The target is a GSKIP domain-containing protein from Pichia.

Target sequence: MSEVFCLKEYQFIVDNYTKLKYLEPLITKIELVKSDHSSSHLKVTWIEQVSERVFVDHEGWYVNPSEKYPTFEALAMKRSGGYHVKWGEALTERLNELDQLESD

Starting nanobody, numbered sequentially like the target: QVQLQESGGGLVQAGGSLRLSCAASEHIPSNAYVGWFRQAPGKEREFVAAIYLSDGSTYYADSVKGRFTISRDNAKRTQYLQMSSLKPEDTAVYYCAAIEVRRGTIFVIDGVYWGQGTQVTVSS

Folding the sequences together gives this model.
């Protein structure tokens, strides 16, 4: 997987979690860390206040390369119990937001 | 356009069981969640459970975890919510929704199709 494709995937995740109000409660902080000499990654601080380096490649998303997940959401569900608890609330809030836009 | 039809609601005593069905009028693409939501009088709609059609992953609200099970029957284009150990607090109108997504994520929703709802009433 090219570095450009990986950076696009990372930026997509950062944009969603920093720009979408309904996702704000799921993760404390998320940053793209670019590197000239090593793999770029996300630095993710879970709501449990633990920070981890998160990577993506052609096999998926991971903290540990021996346990890869098909989506960032799937990884987050495993790494953060708080994320798992709040996911349904985020979905509901997003659906309510979309209903509001359709009625306007 | 996909149309969803809920069935299986009704009156049940506390501790009882019900199975809700959500039947789709046509095939739902695998890049979709089917979710159950509920709304009690005077309360906001809340998430109950969801299944991602691509991989069968399931998600539950804490309030129903261990008591409710979401499942699917692809041959019948139908998803089920098996509700057990029902409590008066579970009384609500239950809605199913098909939620089309991109990249397997609720960040990018392409479409939402709601059912009309089915009433579940749990008496003490």

Every structure and outcome here is a computed prediction, and none has been tested in the laboratory.

## Around CDR1 and CDR3

What does Y33K+R103K+G104A+V112F do to the starting design? It scores far below it, so the start remains the incumbent, our best design so far. Originally, Y33 rests on the target's W87, R103 forms a salt bridge with target E9, and V112 packs against target L95. The variant cannot be placed reliably, so we cannot tell which of these contacts matters.

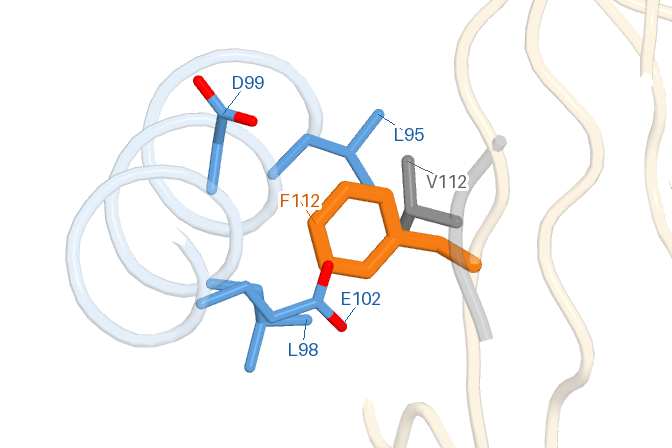
V112F near target L95, L98, D99 and E102, with the old side chain gray, the new one orange and target residues blue. Only one of the repeated predictions is pictured each time, with dashes for its possible hydrogen bonds; the discussion ignores those that don't recur across predictions.

## One carbon at 106

Does I106V, in CDR3, make a difference? The predicted effect is neutral, and the incumbent stays. Valine still packs on the target's W87 and L91 and keeps a backbone hydrogen bond to E73, but loses target A90 and Y22. Meanwhile, binder Y33 gains a hydrogen bond to E73, which may offset the loss.

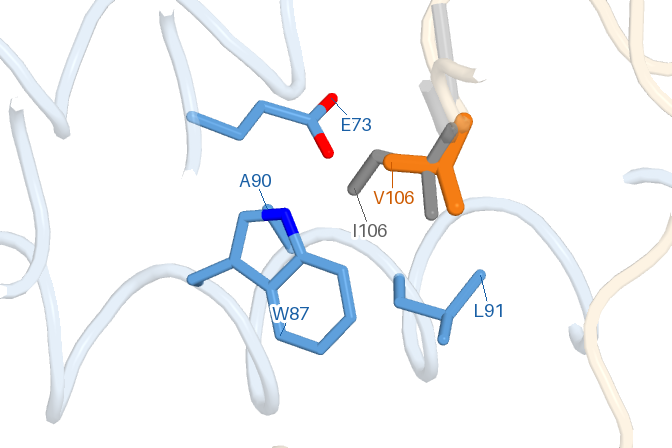
I106V among target E73, W87, A90 and L91.

## Neighbors in CDR3

How does N31S+F107L+V108F+I109A fare? It is favored by the calculation and becomes the incumbent, carrying all four mutations forward.

The old F107 lay against a target patch including F12, N16 and L23. Now F108 covers those residues, while L107 packs on target L23, W87 and L91 and makes a backbone hydrogen bond to Y22. A109 gives up target L98 for a backbone bond to R94, which also pairs with binder D110. Position 31, in CDR1, makes no lasting contact either way. Having both an aromatic ring and a leucine on hydrophobic surface plausibly outweighs losses elsewhere, including binder R45's salt bridge to target D99, but no single mutation can take the credit.

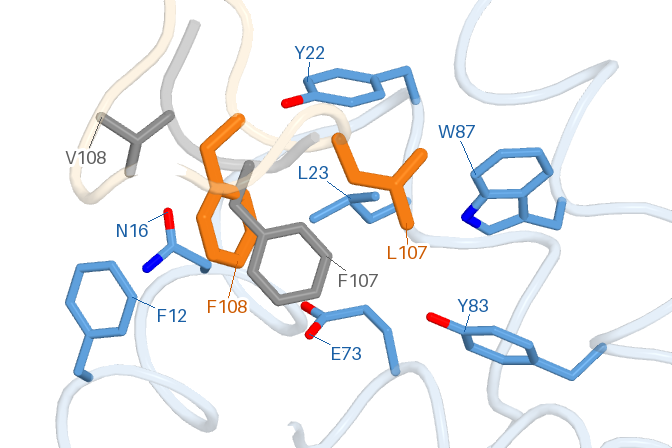
F107L+V108F with target F12, N16, Y22, L23, W87 and their neighbors.

## A ring at 112

What about V112F by itself, late in CDR3? It scores below the incumbent. The ring reaches beyond the target's L95 to L98 and D99, but binder L107 leaves target W87 and L91, and R103 loses its salt bridge to target E9. Extra bulk at one end of the loop seems to disturb the fit further along.

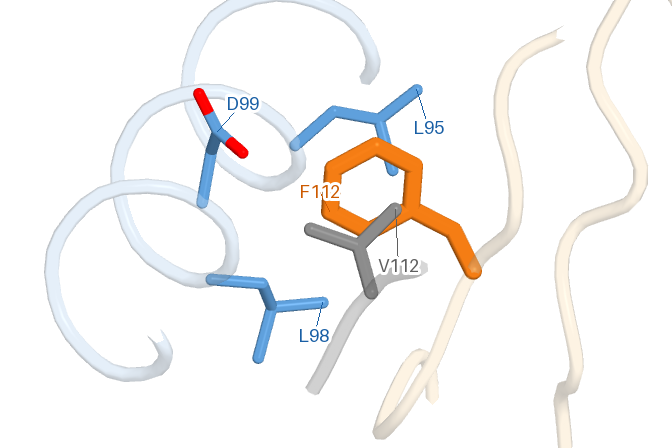
V112F beside target L95, L98 and D99.

## Charge or ring at 103

Where does R103F, also in CDR3, leave us? The mutation is expected to hurt. Arginine pairs with the target's E9 and lies against F12, whereas phenylalanine does neither and only grazes target T71. This site appears to suit a long side chain with a positive tip.

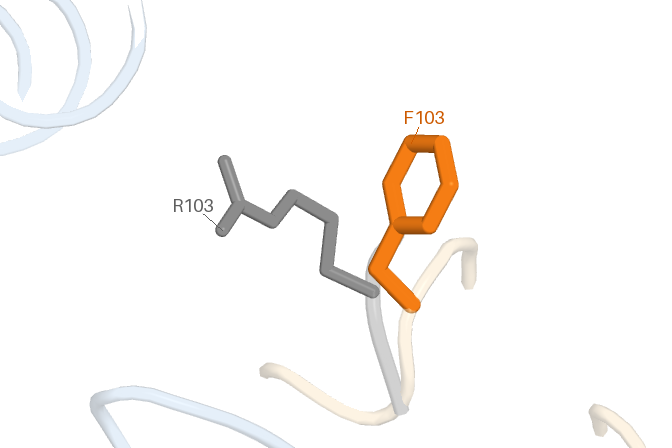
R103F, with the old binder laid onto the new pose and no target residue near enough to draw.

## From 107 to 111

What follows from L107Y+F108H+D110E+G111N? The predicted effect is negative. Y107 takes over the target's F12, N16 and L23 but abandons W87 and L91, and the more polar H108 keeps only F12. E110 fails to pair with target R94 and, like N111, just brushes L98. The division of labor between leucine and phenylalanine is gone, which may account for the drop.

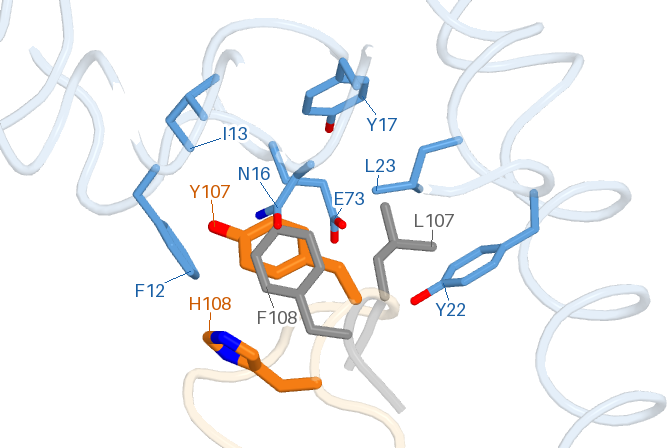
L107Y+F108H near target F12, N16, Y22, L23 and E73.

## Glutamine at 109

How much does A109Q matter? It is strongly disfavored by the calculation. The incumbent's alanine hydrogen-bonds through its backbone to the target's R94, and with glutamine no dependable binding mode emerges. A longer side chain may prevent that close approach, though we have no trustworthy contacts to confirm it.

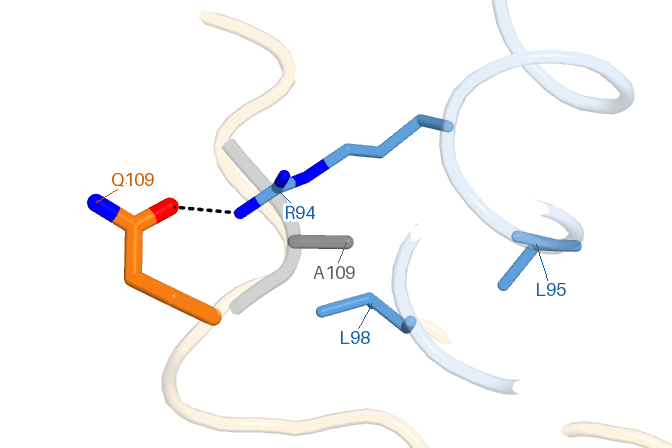
A109Q beside target R94, L95 and L98.

## Exchanges among nonpolar shapes

And if we make Y59F+L107F+F108V+V112I? This variant scores far below the incumbent, and the binder shifts on the target. F107 still reaches target W87 and L91, but V108 leaves the F12 patch and only skims L98. In CDR2, F59 adds target M77 and H84, while I112 stays on L95. Losing the ring at 108 is a plausible cause, though it is not isolated here.

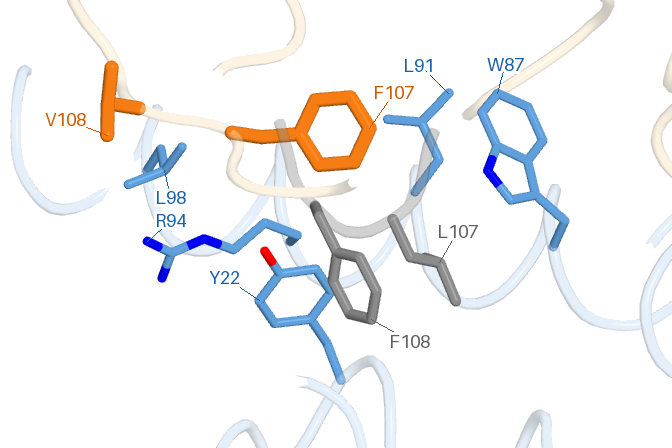
L107F+F108V near target Y22, W87, L91, R94 and L98, with the old binder laid onto the new pose.

## Sizes along CDR3

What does the calculation make of R103V+I106G+L107W+D110L? The predicted effect is strongly negative, with no reliable placement on the target. The mutations remove the charges that pair with target E9 and R94, strip away the side chain that 106 lays on target L91, and put a bulky indole at 107. Any of these could contribute.

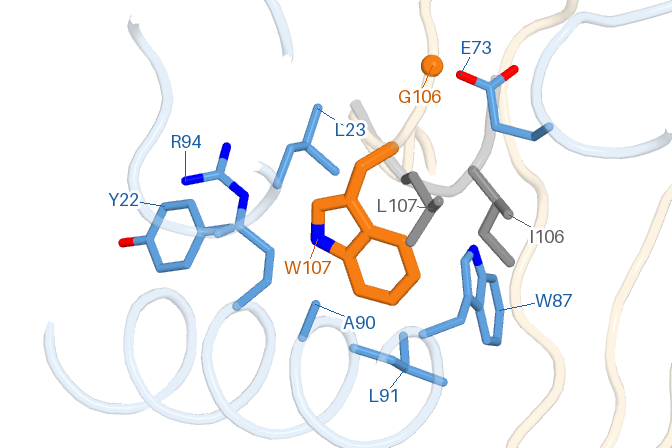
L107W+I106G with target Y22, L23, E73, W87 and L91.

## CDR2 and CDR3 together

How does Y59R+R103N+D110Y+V112P compare? It is expected to hurt badly. The binder moves, and although R59 gains a hydrogen bond to the target's H84, N103 cannot form the salt bridge to E9. Y110 and P112 hold no lasting contact, and binder F47 and L107 both come off target L91. The new polar contacts seem poor compensation for the lost packing.

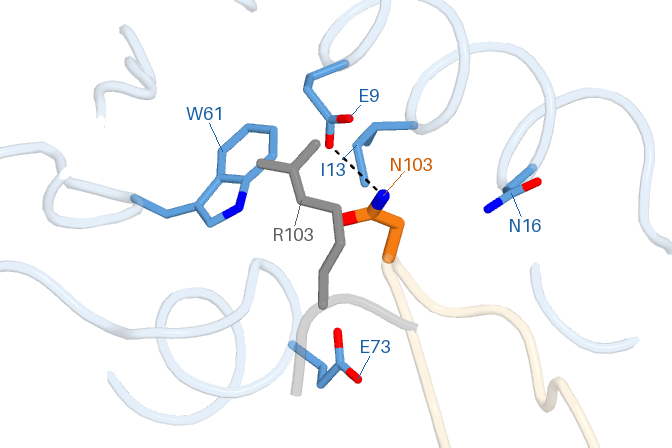
R103N near target E9, I13, N16, W61 and E73, with the old binder laid onto the new pose.

## Tyrosine at 107

What does L107Y do alone? It scores below the incumbent. As in the earlier combination, tyrosine turns toward the target's F12 and N16, giving up W87, L91 and the backbone bond to Y22. Binder F108 loses N16, suggesting that the two rings compete for one patch, while leucine occupies a site of its own.

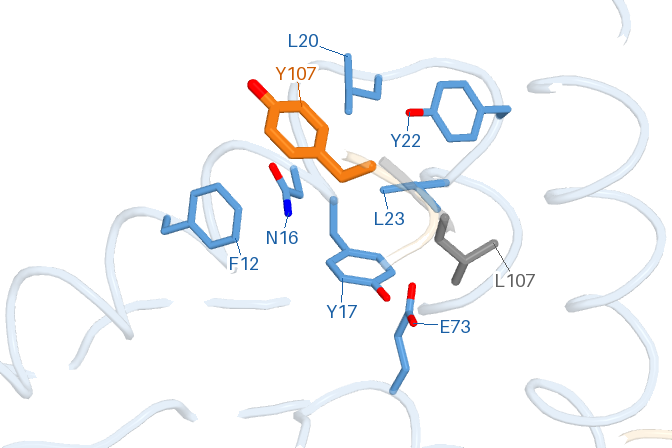
L107Y among target F12, N16, L20, Y22 and L23.

## Reversing a charge

What happens with D110R in CDR3? The predicted effect is positive, and this variant becomes the incumbent. Aspartate's salt bridge to the target's R94 disappears, and arginine only brushes R94 and L98. However, the backbones of binder I106 and L107 gain hydrogen bonds to target E73. The benefit may therefore come from how the loop sits, and the salt bridge appears dispensable.

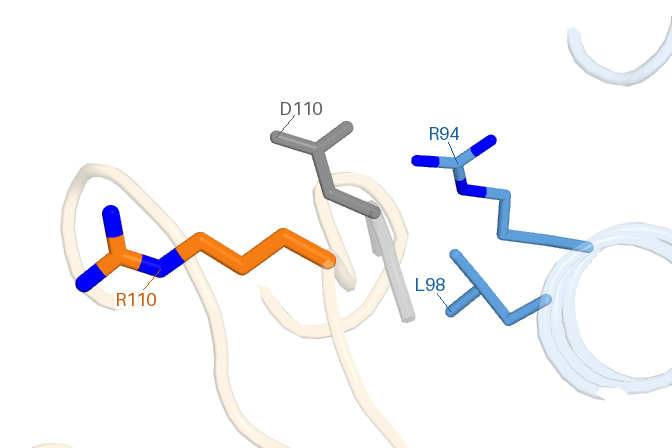
D110R beside target R94 and L98.

## Leucine at 105

How is T105L, in CDR3, received? It is disfavored by the calculation. Threonine packs against the target's E73, and leucine keeps that contact while adding T71. The contacts do not explain the decline, though a larger, greasy side chain may be a poor neighbor for this polar spot.

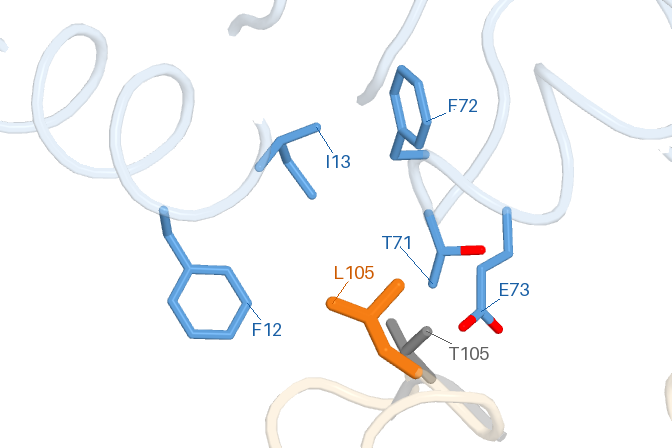
T105L near target F12, I13, T71, F72 and E73.

## The middle of CDR3

Where does T105S+I106L+L107F+A109L land? It scores far below the incumbent. S105 hydrogen-bonds to the target's E73, and L106 behaves much like isoleucine. But F107 loses the backbone bonds to target Y22 and E73 and its packing on L91, while L109 trades the R94 bond for contact with L98. The larger residues at 107 and 109 may keep the backbone from its partners.

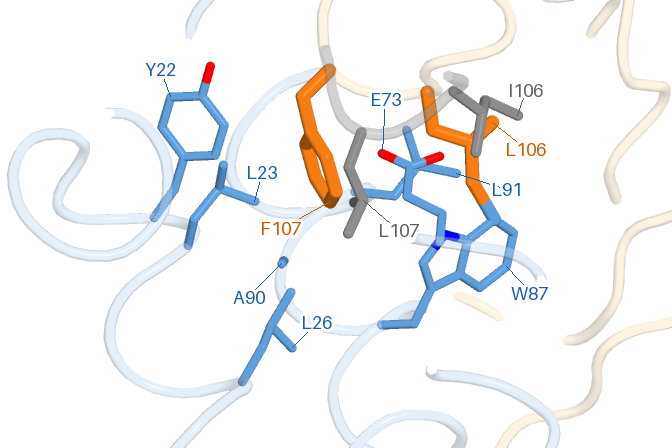
L107F+I106L among target Y22, L23, L26, E73, W87 and L91.

## Isoleucines and an arginine

What should we expect of Y59I+L107I+A109R+R110I? The predicted effect is large and negative. I59 retains the target's M77 and W87, and R109 finds a salt bridge with D99, but the binder is repositioned. I107 merely grazes target Y22 and R94, I110 has no stable partner, and binder I106 loses its bond to E73. Giving up the central contacts probably costs more than the new ion pair returns.

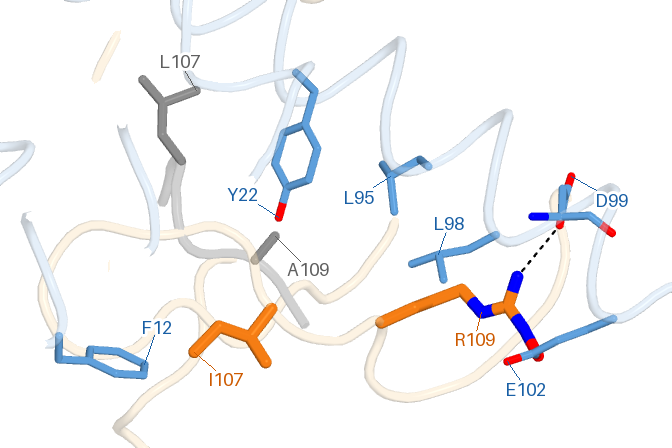
L107I+A109R near target Y22, L95, L98 and D99, with the old binder laid onto the new pose.

## Positions 102 and 105

What comes of the CDR3 pair R102Y+T105L? It is expected to hurt. Y102 packs on the target's F12, which R102 only brushed, while binder R103 loses that contact. L105 again touches target T71 and E73. Since T105L is unfavorable alone, this result says little against the tyrosine.

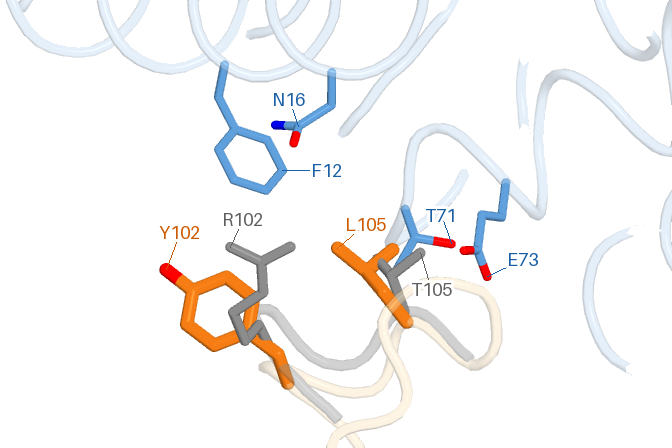
T105L+R102Y with target F12, N16, T71 and E73.

## Redistributing bulk

How does Y59L+I99W+R110V+G111Y turn out? It is heavily disfavored by the calculation. In CDR3, W99 adds the target's L91, Y111 reaches E102, and V110 remains peripheral. Against that, L59 loses target M77, and framework W114 loses its hydrogen bond to D99. These modest changes do not clearly explain so large a fall.

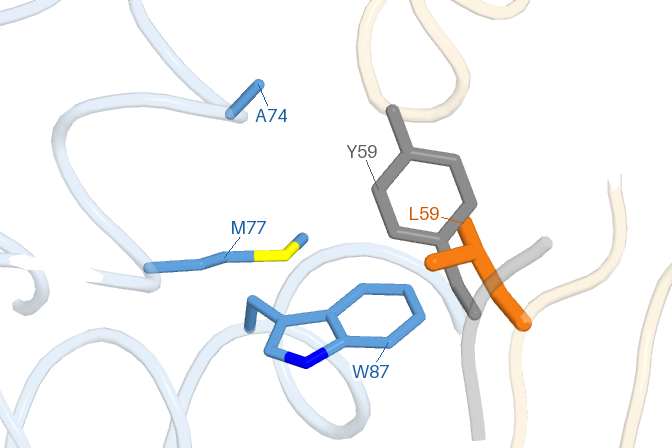
Y59L beside target A74, M77 and W87.

## From 103 to 108

What is the effect of R103K+G104I+T105V+F108S? The variant scores far below the incumbent and has no credible position on the target. In the incumbent, F108 spreads across target F12, I13, N16, Y17 and L23, a surface that serine is too small to cover. That loss is a likely contributor, but replacing the flexible G104 or the residues facing target E9 and E73 could matter too.

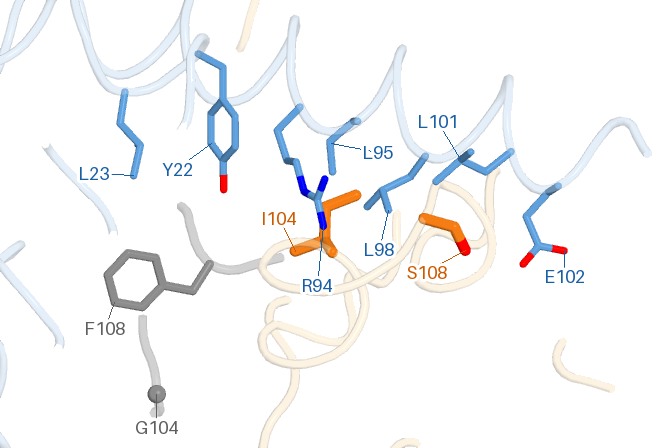
F108S+G104I near target Y22, L23, R94, L95 and L98, with the variant laid onto the earlier design's pose.

## Positions 101 and 102

What does V101A+R102Y bring to CDR3? It is favored by the calculation and becomes the incumbent. Y102 packs against the target's F12, taking over from binder R103, which keeps its salt bridge to E9. Position 101 has no lasting target contact before or after. The aromatic pairing is an appealing explanation, but without either mutation alone we cannot exclude an effect of alanine on loop shape.

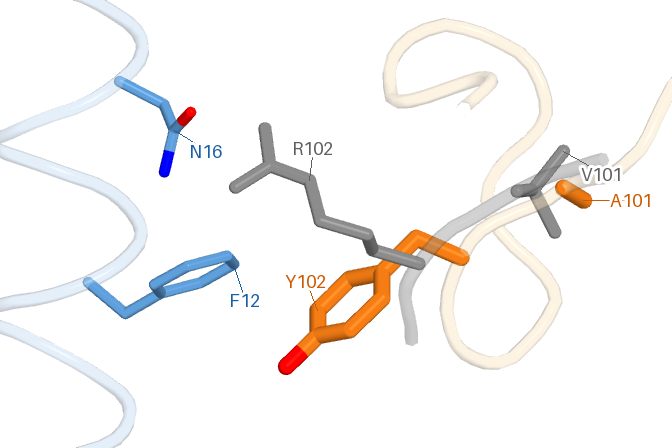
R102Y+V101A beside target F12 and N16.

## What this target asks of a binder

The best design carries N31S+V101A+R102Y+F107L+V108F+I109A+D110R. It scores far above the start, and its interface is predicted with confidence.

Final sequence: QVQLQESGGGLVQAGGSLRLSCAASEHIPSSAYVGWFRQAPGKEREFVAAIYLSDGSTYYADSVKGRFTISRDNAKRTQYLQMSSLKPEDTAVYYCAAIEAYRGTILFARGVYWGQGTQVTVSS

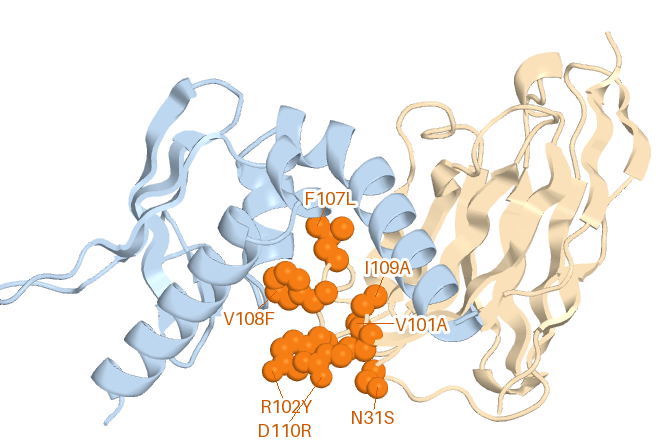
The final complex, with the target pale blue, the binder pale orange and side chains that differ from the start shown as orange spheres.

The predictions favor a CDR3 that covers two hydrophobic patches. Isoleucine at 106 and leucine at 107 sit on the target's W87 and L91, with valine tolerated at 106 in the starting design. Phenylalanine at 108 covers the patch around target F12, which tyrosine at 102 also touches. Backbone hydrogen bonds from 106, 107 and 109 to target E73, Y22 and R94 hold the loop close.

Around this core, the calculation prefers arginine at 103 facing target E9, threonine at 105, alanine at 109, arginine over aspartate at 110, and a compact valine at 112. Binder Y59 rests on target M77 and W87. The framework contributes too: F37, F47 and W114 lie along the target helix bearing W87, L91 and L95, and R45 pairs with target D99.

The changes predicted to hurt on their own are phenylalanine at 103 or 112, leucine at 105, tyrosine at 107 and glutamine at 109. Replacing F108 also looks risky, although that evidence comes only from combinations. Above all, the predictions discourage adding bulk or peripheral contacts at the expense of the central CDR3 fit.